Side-chain substitutions in a minibinder against thiosulfate sulfurtransferase

The target is a thiosulfate sulfurtransferase from Actinomycetota, with the sequence: MTDVSTAELAGRVGEEGLVLLDVRREDEFSGATVAPCDPRAGHIPGARHLDVALLLETPQSEAVRALVGAPAGAEVIAYCHSGSRSALAVRVLATAGYDARNYTGSWHEWSRDPALPAEPAPPE

The starting minibinder, which serves as the initial lead, has the sequence: SLARRLVRLAEEALPYMLEEAFRGYFNALAEYFEDDPAALRYIGRERRRLLPDHRRYIAAGGPRPPR

Backbone model:
Amino acid sequence: MTDVSTAELAGRVGEEGLVLLDVRREDEFSGATVAPCDPRAGHIPGARHLDVALLLETPQSEAVRALVGAPAGAEVIAYCHSGSRSALAVRVLATAGYDARNYTGSWHEWSRDPALPAEPAPPE
Amino acid sequence: SLARRLVRLAEEALPYMLEEAFRGYFNALAEYFEDDPAALRYIGRERRRLLPDHRRYIAAGGPRPPR
Repeated sequence: MTDVSTAELAGRVGEEGLVLLDVRREDEFSGATVAPCDPRAGHIPGARHLDVALLLETPQSEAVRALVGAPAGAEVIAYCHSGSRSALAVRVLATAGYDARNYTGSWHEWSRDPALPAEPAPPE
Repeated sequence: SLARRLVRLAEEALPYMLEEAFRGYFNALAEYFEDDPAALRYIGRERRRLLPDHRRYIAAGGPRPPR
């Protein structure tokens, strides 16, 4: 019910105030590592990195809110590679008072559509 | 080391987990460590070790509410 589709998220890239969290490892976010099944490395434009491991180890509401930096009640969309890690992230975020939503298609689905943008930009 | 810490969190939370939470947590760990075969083997072994304990908890009345 609260899940985000690729179509919705694609229409919201660049939206002011959008809180979009990539909860993968840093090396996945930066593009240093790409899963063999994924055609592109990187992350969704405008996404902020917040490793799910950090959320799981410091799940206290005030600490979570300090990490996210958005006011309680704000919409927060989380994604990972395939939706499993971000499902956990959404639970921690919801407990901290956010309107947390999972982009279940995540990087796996996003990276397969060549019309969708990625960061960092491809090299010259 | 991170794998051990995250498994320990599950072990500590075991009395508070619904069956779906247990499954989802370990599925998320498998995704997290998908490029690390040693971590995956460790996580799989620990999942198998903890599953009977979780099932006994569920059979005894289910999860306690967290604080």

All structures described here are predicted, and every binding outcome is inferred from them rather than measured.

In comparison to the current lead, the binder carrying Y25D shows a large loss of predicted affinity. Y25, in the binder's second helix, rests against target L56 and L88, whereas the aspartate mutant cannot be placed reliably on the target. The likely cause is that a short, charged side chain covers these leucines poorly and is costly to remove from water.

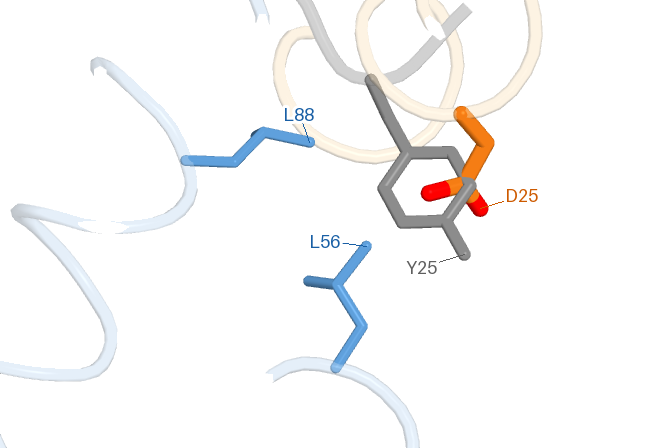
Y25D laid onto the lead's pose, with the old side chain in gray, the new one in orange and target L56 and L88 in blue. Dashes in these pictures mark polar contacts in a single prediction; the discussion ignores those that don't recur across predictions.

For the L9Y mutant, the computed result is a large loss of binding relative to the current lead. L9, in the binder's first helix, lies against target L56 and E57, and with tyrosine there no well-defined complex emerges. The long, rigid ring may not fit a space that suits leucine.

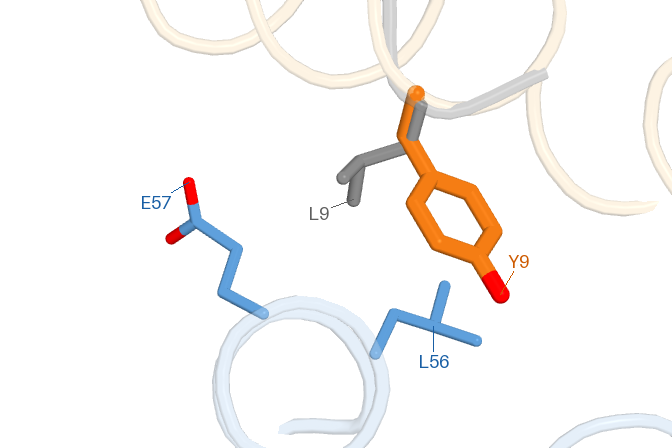
L9Y laid onto the lead's pose, beside target L56 and E57.

R5Y is predicted to impair binding severely. In the current lead, R5 extends from the first helix to lie along target E57 and form a salt bridge with it. Tyrosine has no positive charge to offer the glutamate, which may explain why the mutant has no dependable binding mode.

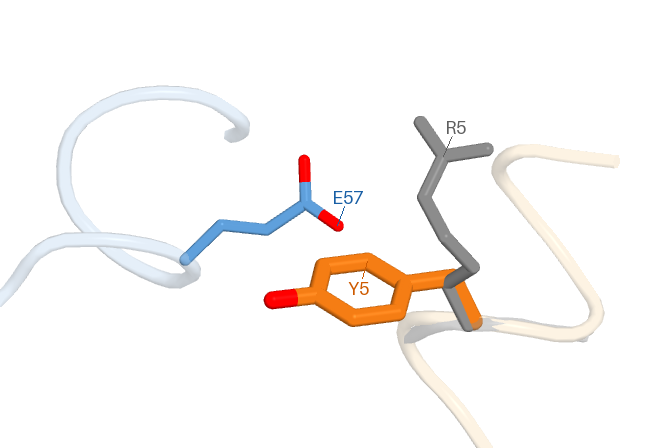
R5Y superimposed on the lead's pose, with target E57.

Between R5L and the current lead, the predicted advantage lies heavily with the lead. Leucine retains some of arginine's aliphatic character but cannot form the salt bridge to target E57, and the binder's placement is again uncertain. That aromatic and aliphatic replacements fare alike suggests that the charge or reach of arginine matters here.

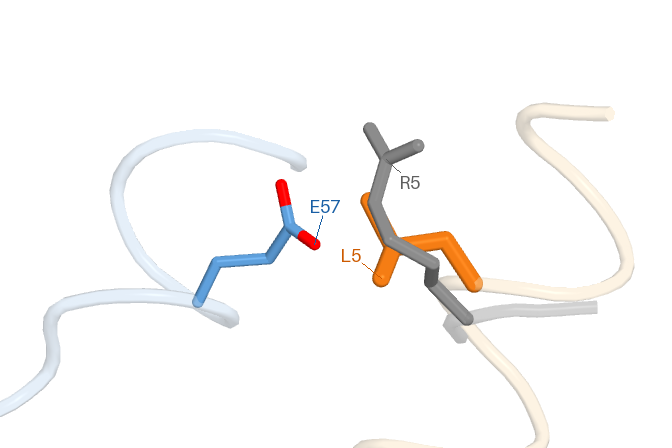
R5L superimposed on the lead's pose, with target E57.

A28L is expected to strongly disfavor complex formation. A28, in the binder's second helix, sits against target S84, R85 and L88, and the mutant yields no trustworthy arrangement of the two chains. The methyl group probably occupies a point of close approach, where leucine would push the helix away.

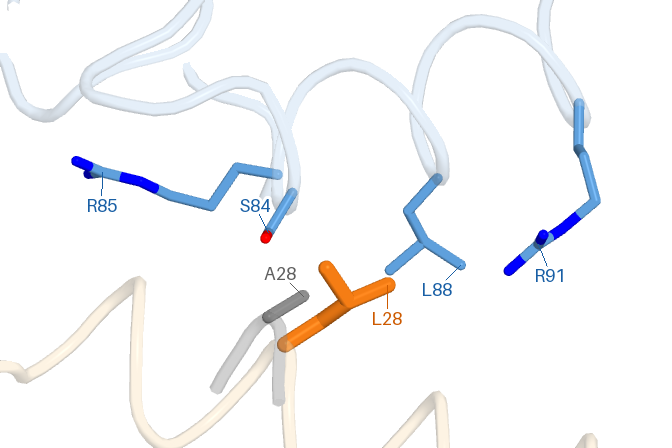
A28L with target S84, R85, L88 and R91.

E34K makes predicted binding much weaker. E34 lies in a binder loop near the like-charged target E28, so reversing its charge could in principle relieve repulsion. Yet the lysine mutant finds no settled position on the target, a result that the lead's contacts do not explain.

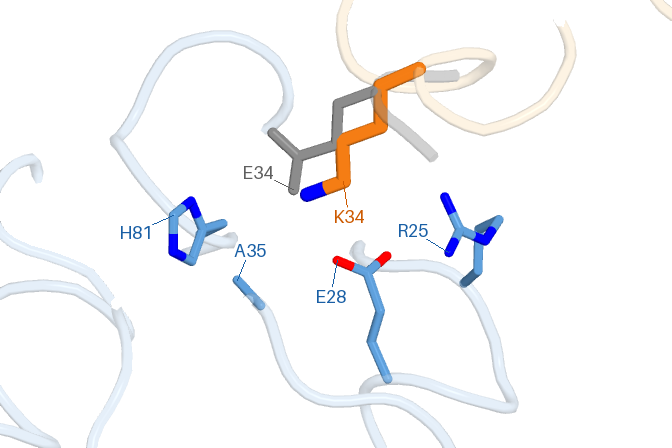
E34K with target R25, E28, A35 and H81.

Compared with the current lead, the binder carrying Y25F shows essentially no change in predicted affinity, and it is not adopted. Phenylalanine keeps the contacts with target L56 and L88. Elsewhere, binder E34 gains a hydrogen bond to target H81, and binder A28 loses contact with target S84. Taken with Y25D, this suggests that the ring does the work at position 25 and the hydroxyl is dispensable.

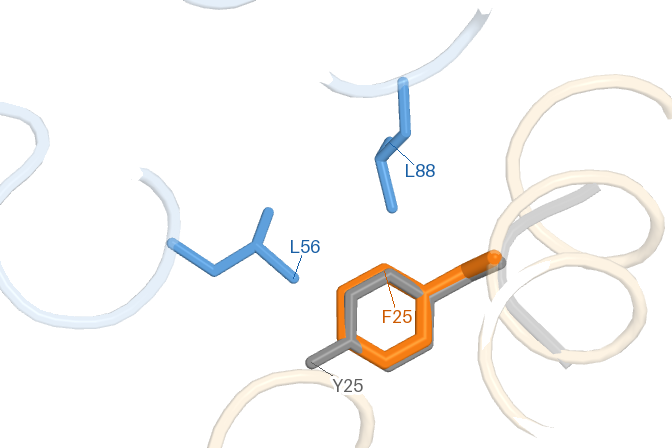
Y25F with target L56 and L88.

When binding is modelled for L9R, the result is a loss relative to the current lead. The arginine forms a hydrogen bond to the backbone of target E57 but gives up leucine's close fit against target L56 and E57. The polar contact apparently does not repay the lost nonpolar one.

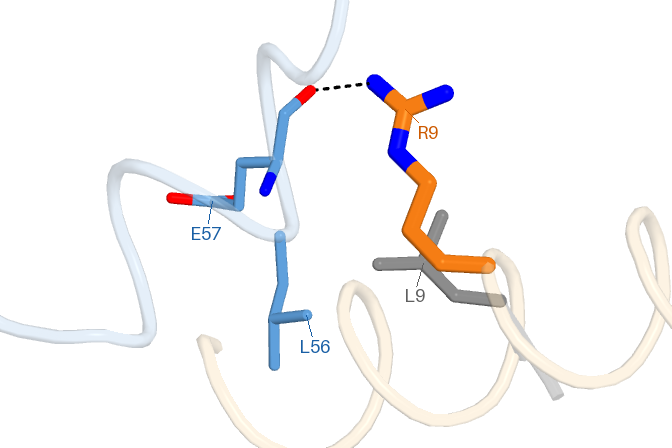
L9R with target L56 and E57.

Y32L is expected to impair binding greatly. Y32, in the binder's second helix, nestles among target R25, D51, V52, A53 and R85, with a hydrogen bond to D51 and another from its own backbone to R25. The mutant cannot be positioned with any certainty, plausibly because leucine supplies neither the broad ring nor a hydrogen-bonding tip.

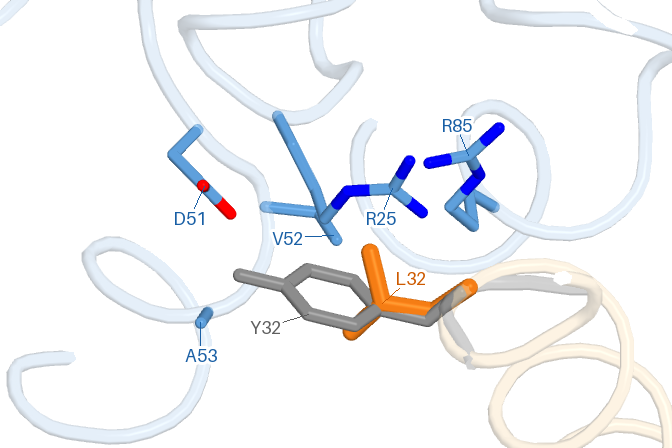
Y32L laid onto the lead's pose, among target R25, D51, V52, A53 and R85.

Setting Y32R against the current lead gives the lead a wide predicted advantage. The tyrosine's network of contacts is removed, and no reliable complex takes its place. Although arginine could pair with target D51, it would also bring positive charge near target R25 and R85, which may be unfavorable.

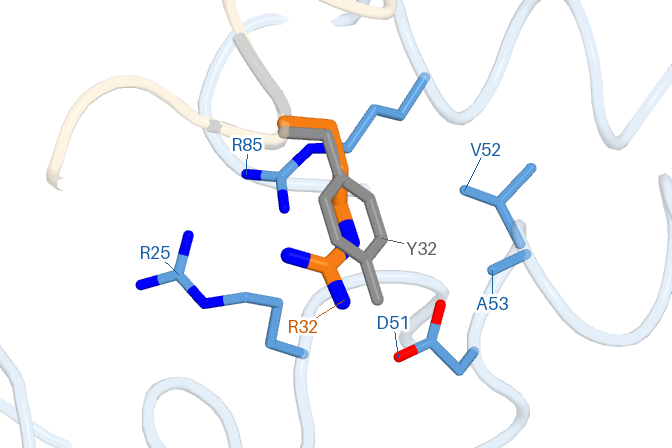
Y32R laid onto the lead's pose, among target R25, D51, V52, A53 and R85.

L9F strongly disfavors complex formation in the predictions. Where leucine meets target L56 and E57, phenylalanine leaves the binding mode unresolved. The similar outcome of L9Y points to the ring as the difficulty, and the milder loss with L9R may reflect a flexible chain that can bend aside.

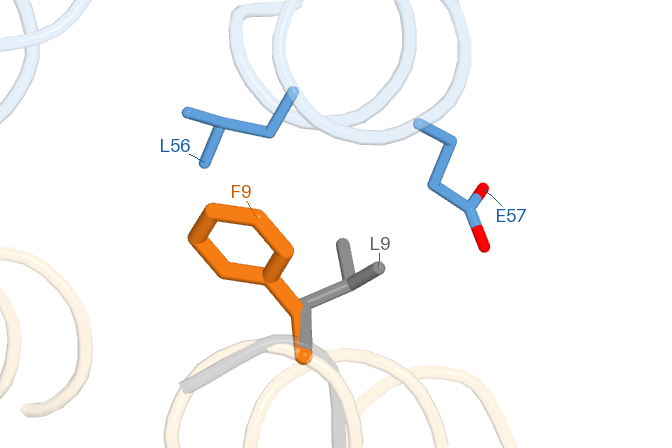
L9F superimposed on the lead's pose, with target L56 and E57.

D35P makes computed binding weaker. D35, in a binder loop, forms a salt bridge with target R25, which proline still touches but cannot complement in charge. Binder E34 is no longer close to target E28, but any relief of repulsion seems to be outweighed by the lost ion pair or by proline's restriction of the backbone.

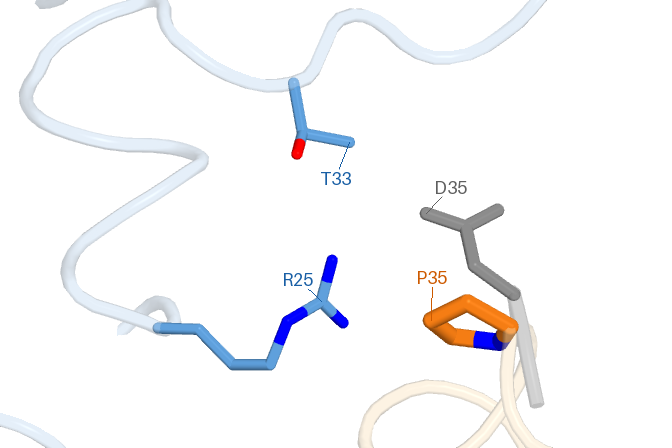
D35P with target R25 and T33.

In comparison to the current lead, which is still the starting design, the binder carrying L18T shows a large gain in predicted affinity and becomes the new lead. Position 18 lies in a binder loop, where neither leucine nor threonine makes lasting contact with the target. Hydrogen bonds appear elsewhere, from binder E31 to target S84 and from binder E34 to target H81, although the latter also appears in Y25F without a net benefit. The smaller, polar threonine may favor a loop conformation that seats the second helix better, but the contacts do not establish a mechanism.

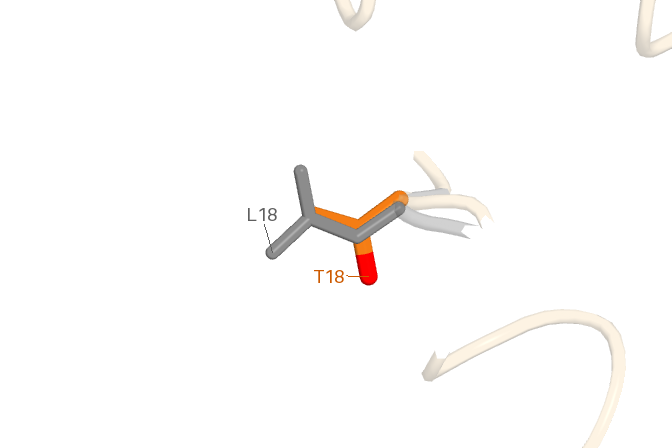
L18T, with no target residue close enough to be drawn.

For G24L, made on the L18T background, the result is a gain in predicted binding over the current lead, and both mutations are carried forward. G24, in the binder's second helix, has no persistent partner on the target, whereas leucine reaches target R91. Binder E20 also gains a salt bridge to that arginine, while binder E31 loses its new hydrogen bond to target S84 and binder D35 loses its salt bridge to target R25. Leucine plausibly helps by covering the aliphatic stem of target R91, and it may also steady the helix, since it favors helical structure far more than glycine does.

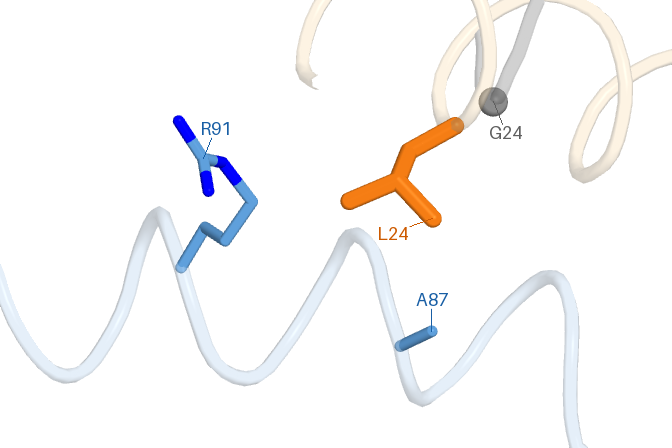
G24L with target A87 and R91.

E31R is predicted to impair binding severely. In the current lead, E31 of the second helix forms hydrogen bonds with the backbone of target H81, S82, G83 and S84 and with the S82 side chain, as well as a salt bridge to target R85. The mutant has no credible placement on the target. A run of backbone amides beside an arginine is a typical anion-binding site, and it probably rejects a longer, positively charged side chain.

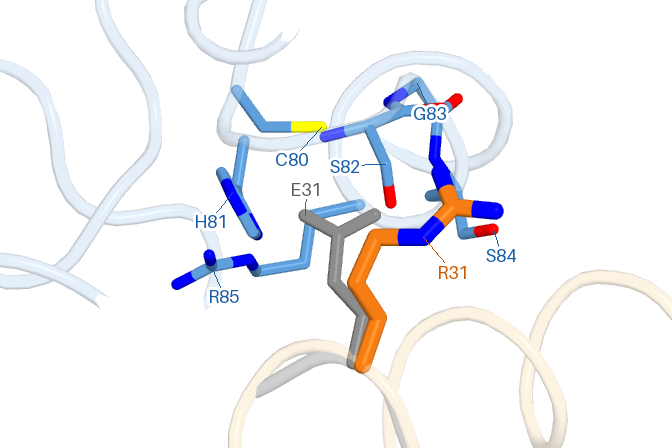
E31R laid onto the lead's pose, with target C80, H81, S82, G83, S84 and R85.

Between Y32R, now made alongside L18T+G24L, and the current lead, the predicted advantage again lies heavily with the lead. This time the complex is defined well enough to inspect. The arginine forms a salt bridge with target D51 and still touches target R25 and R85, but it loses target V52 and A53 and the backbone hydrogen bond to R25, whose like charge now lies close by. Elsewhere, binder L6 meets target E57, binder E31 bonds to the backbone of target R85, and binder D35 regains its salt bridge to target R25. These additions apparently cannot replace tyrosine's combination of nonpolar surface and uncharged hydrogen bonding.

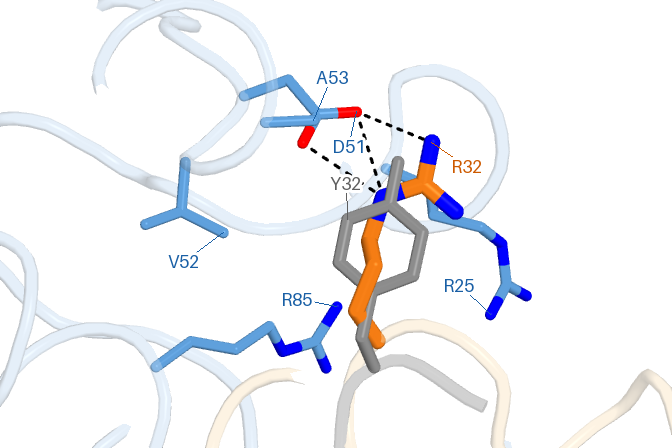
Y32R with target R25, D51, V52, A53 and R85.

The best design of the series is L18T+G24L, which is predicted to bind far better than the starting design and has the sequence: SLARRLVRLAEEALPYMTEEAFRLYFNALAEYFEDDPAALRYIGRERRRLLPDHRRYIAAGGPRPPR

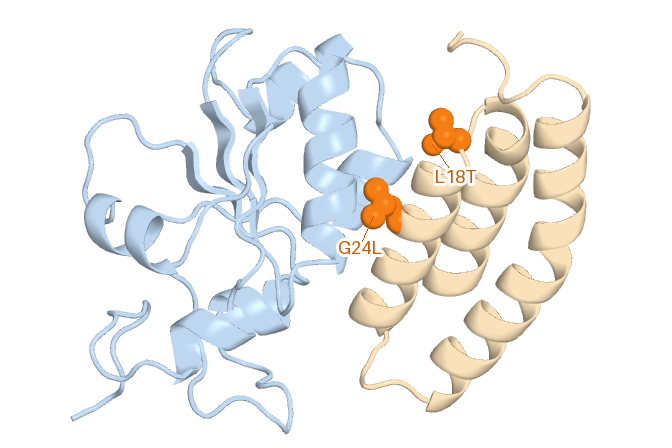
The whole final complex, with the target in pale blue, the binder in pale orange and the side chains of L18T+G24L as orange spheres.

Against this target, the predictions favor a binder whose second helix carries the core of the interface. That helix presents a glutamate at position 31 to the target segment from H81 to R85, and a tyrosine at 32 that bonds to target D51 while covering V52 and A53. A small residue at binder position 28 appears to permit close approach, and either tyrosine or phenylalanine at 25 covers target L56 and L88. In the first helix, arginine at 5 and leucine at 9 are preferred against target E57. Binder L2 and L6 touch target A53 and L56, respectively, but remain untested.

The predictions also favor leucine at binder position 24, which joins binder E20 around target R91, and threonine at loop position 18, away from the contact surface. They disfavor, on the binder, aromatic rings or arginine at 9, tyrosine or leucine at 5, aspartate at 25, the bulk of leucine at 28, leucine or arginine at 32, proline at 35, and charge reversal at 31 or 34, even though E34 sits near a like charge on the target.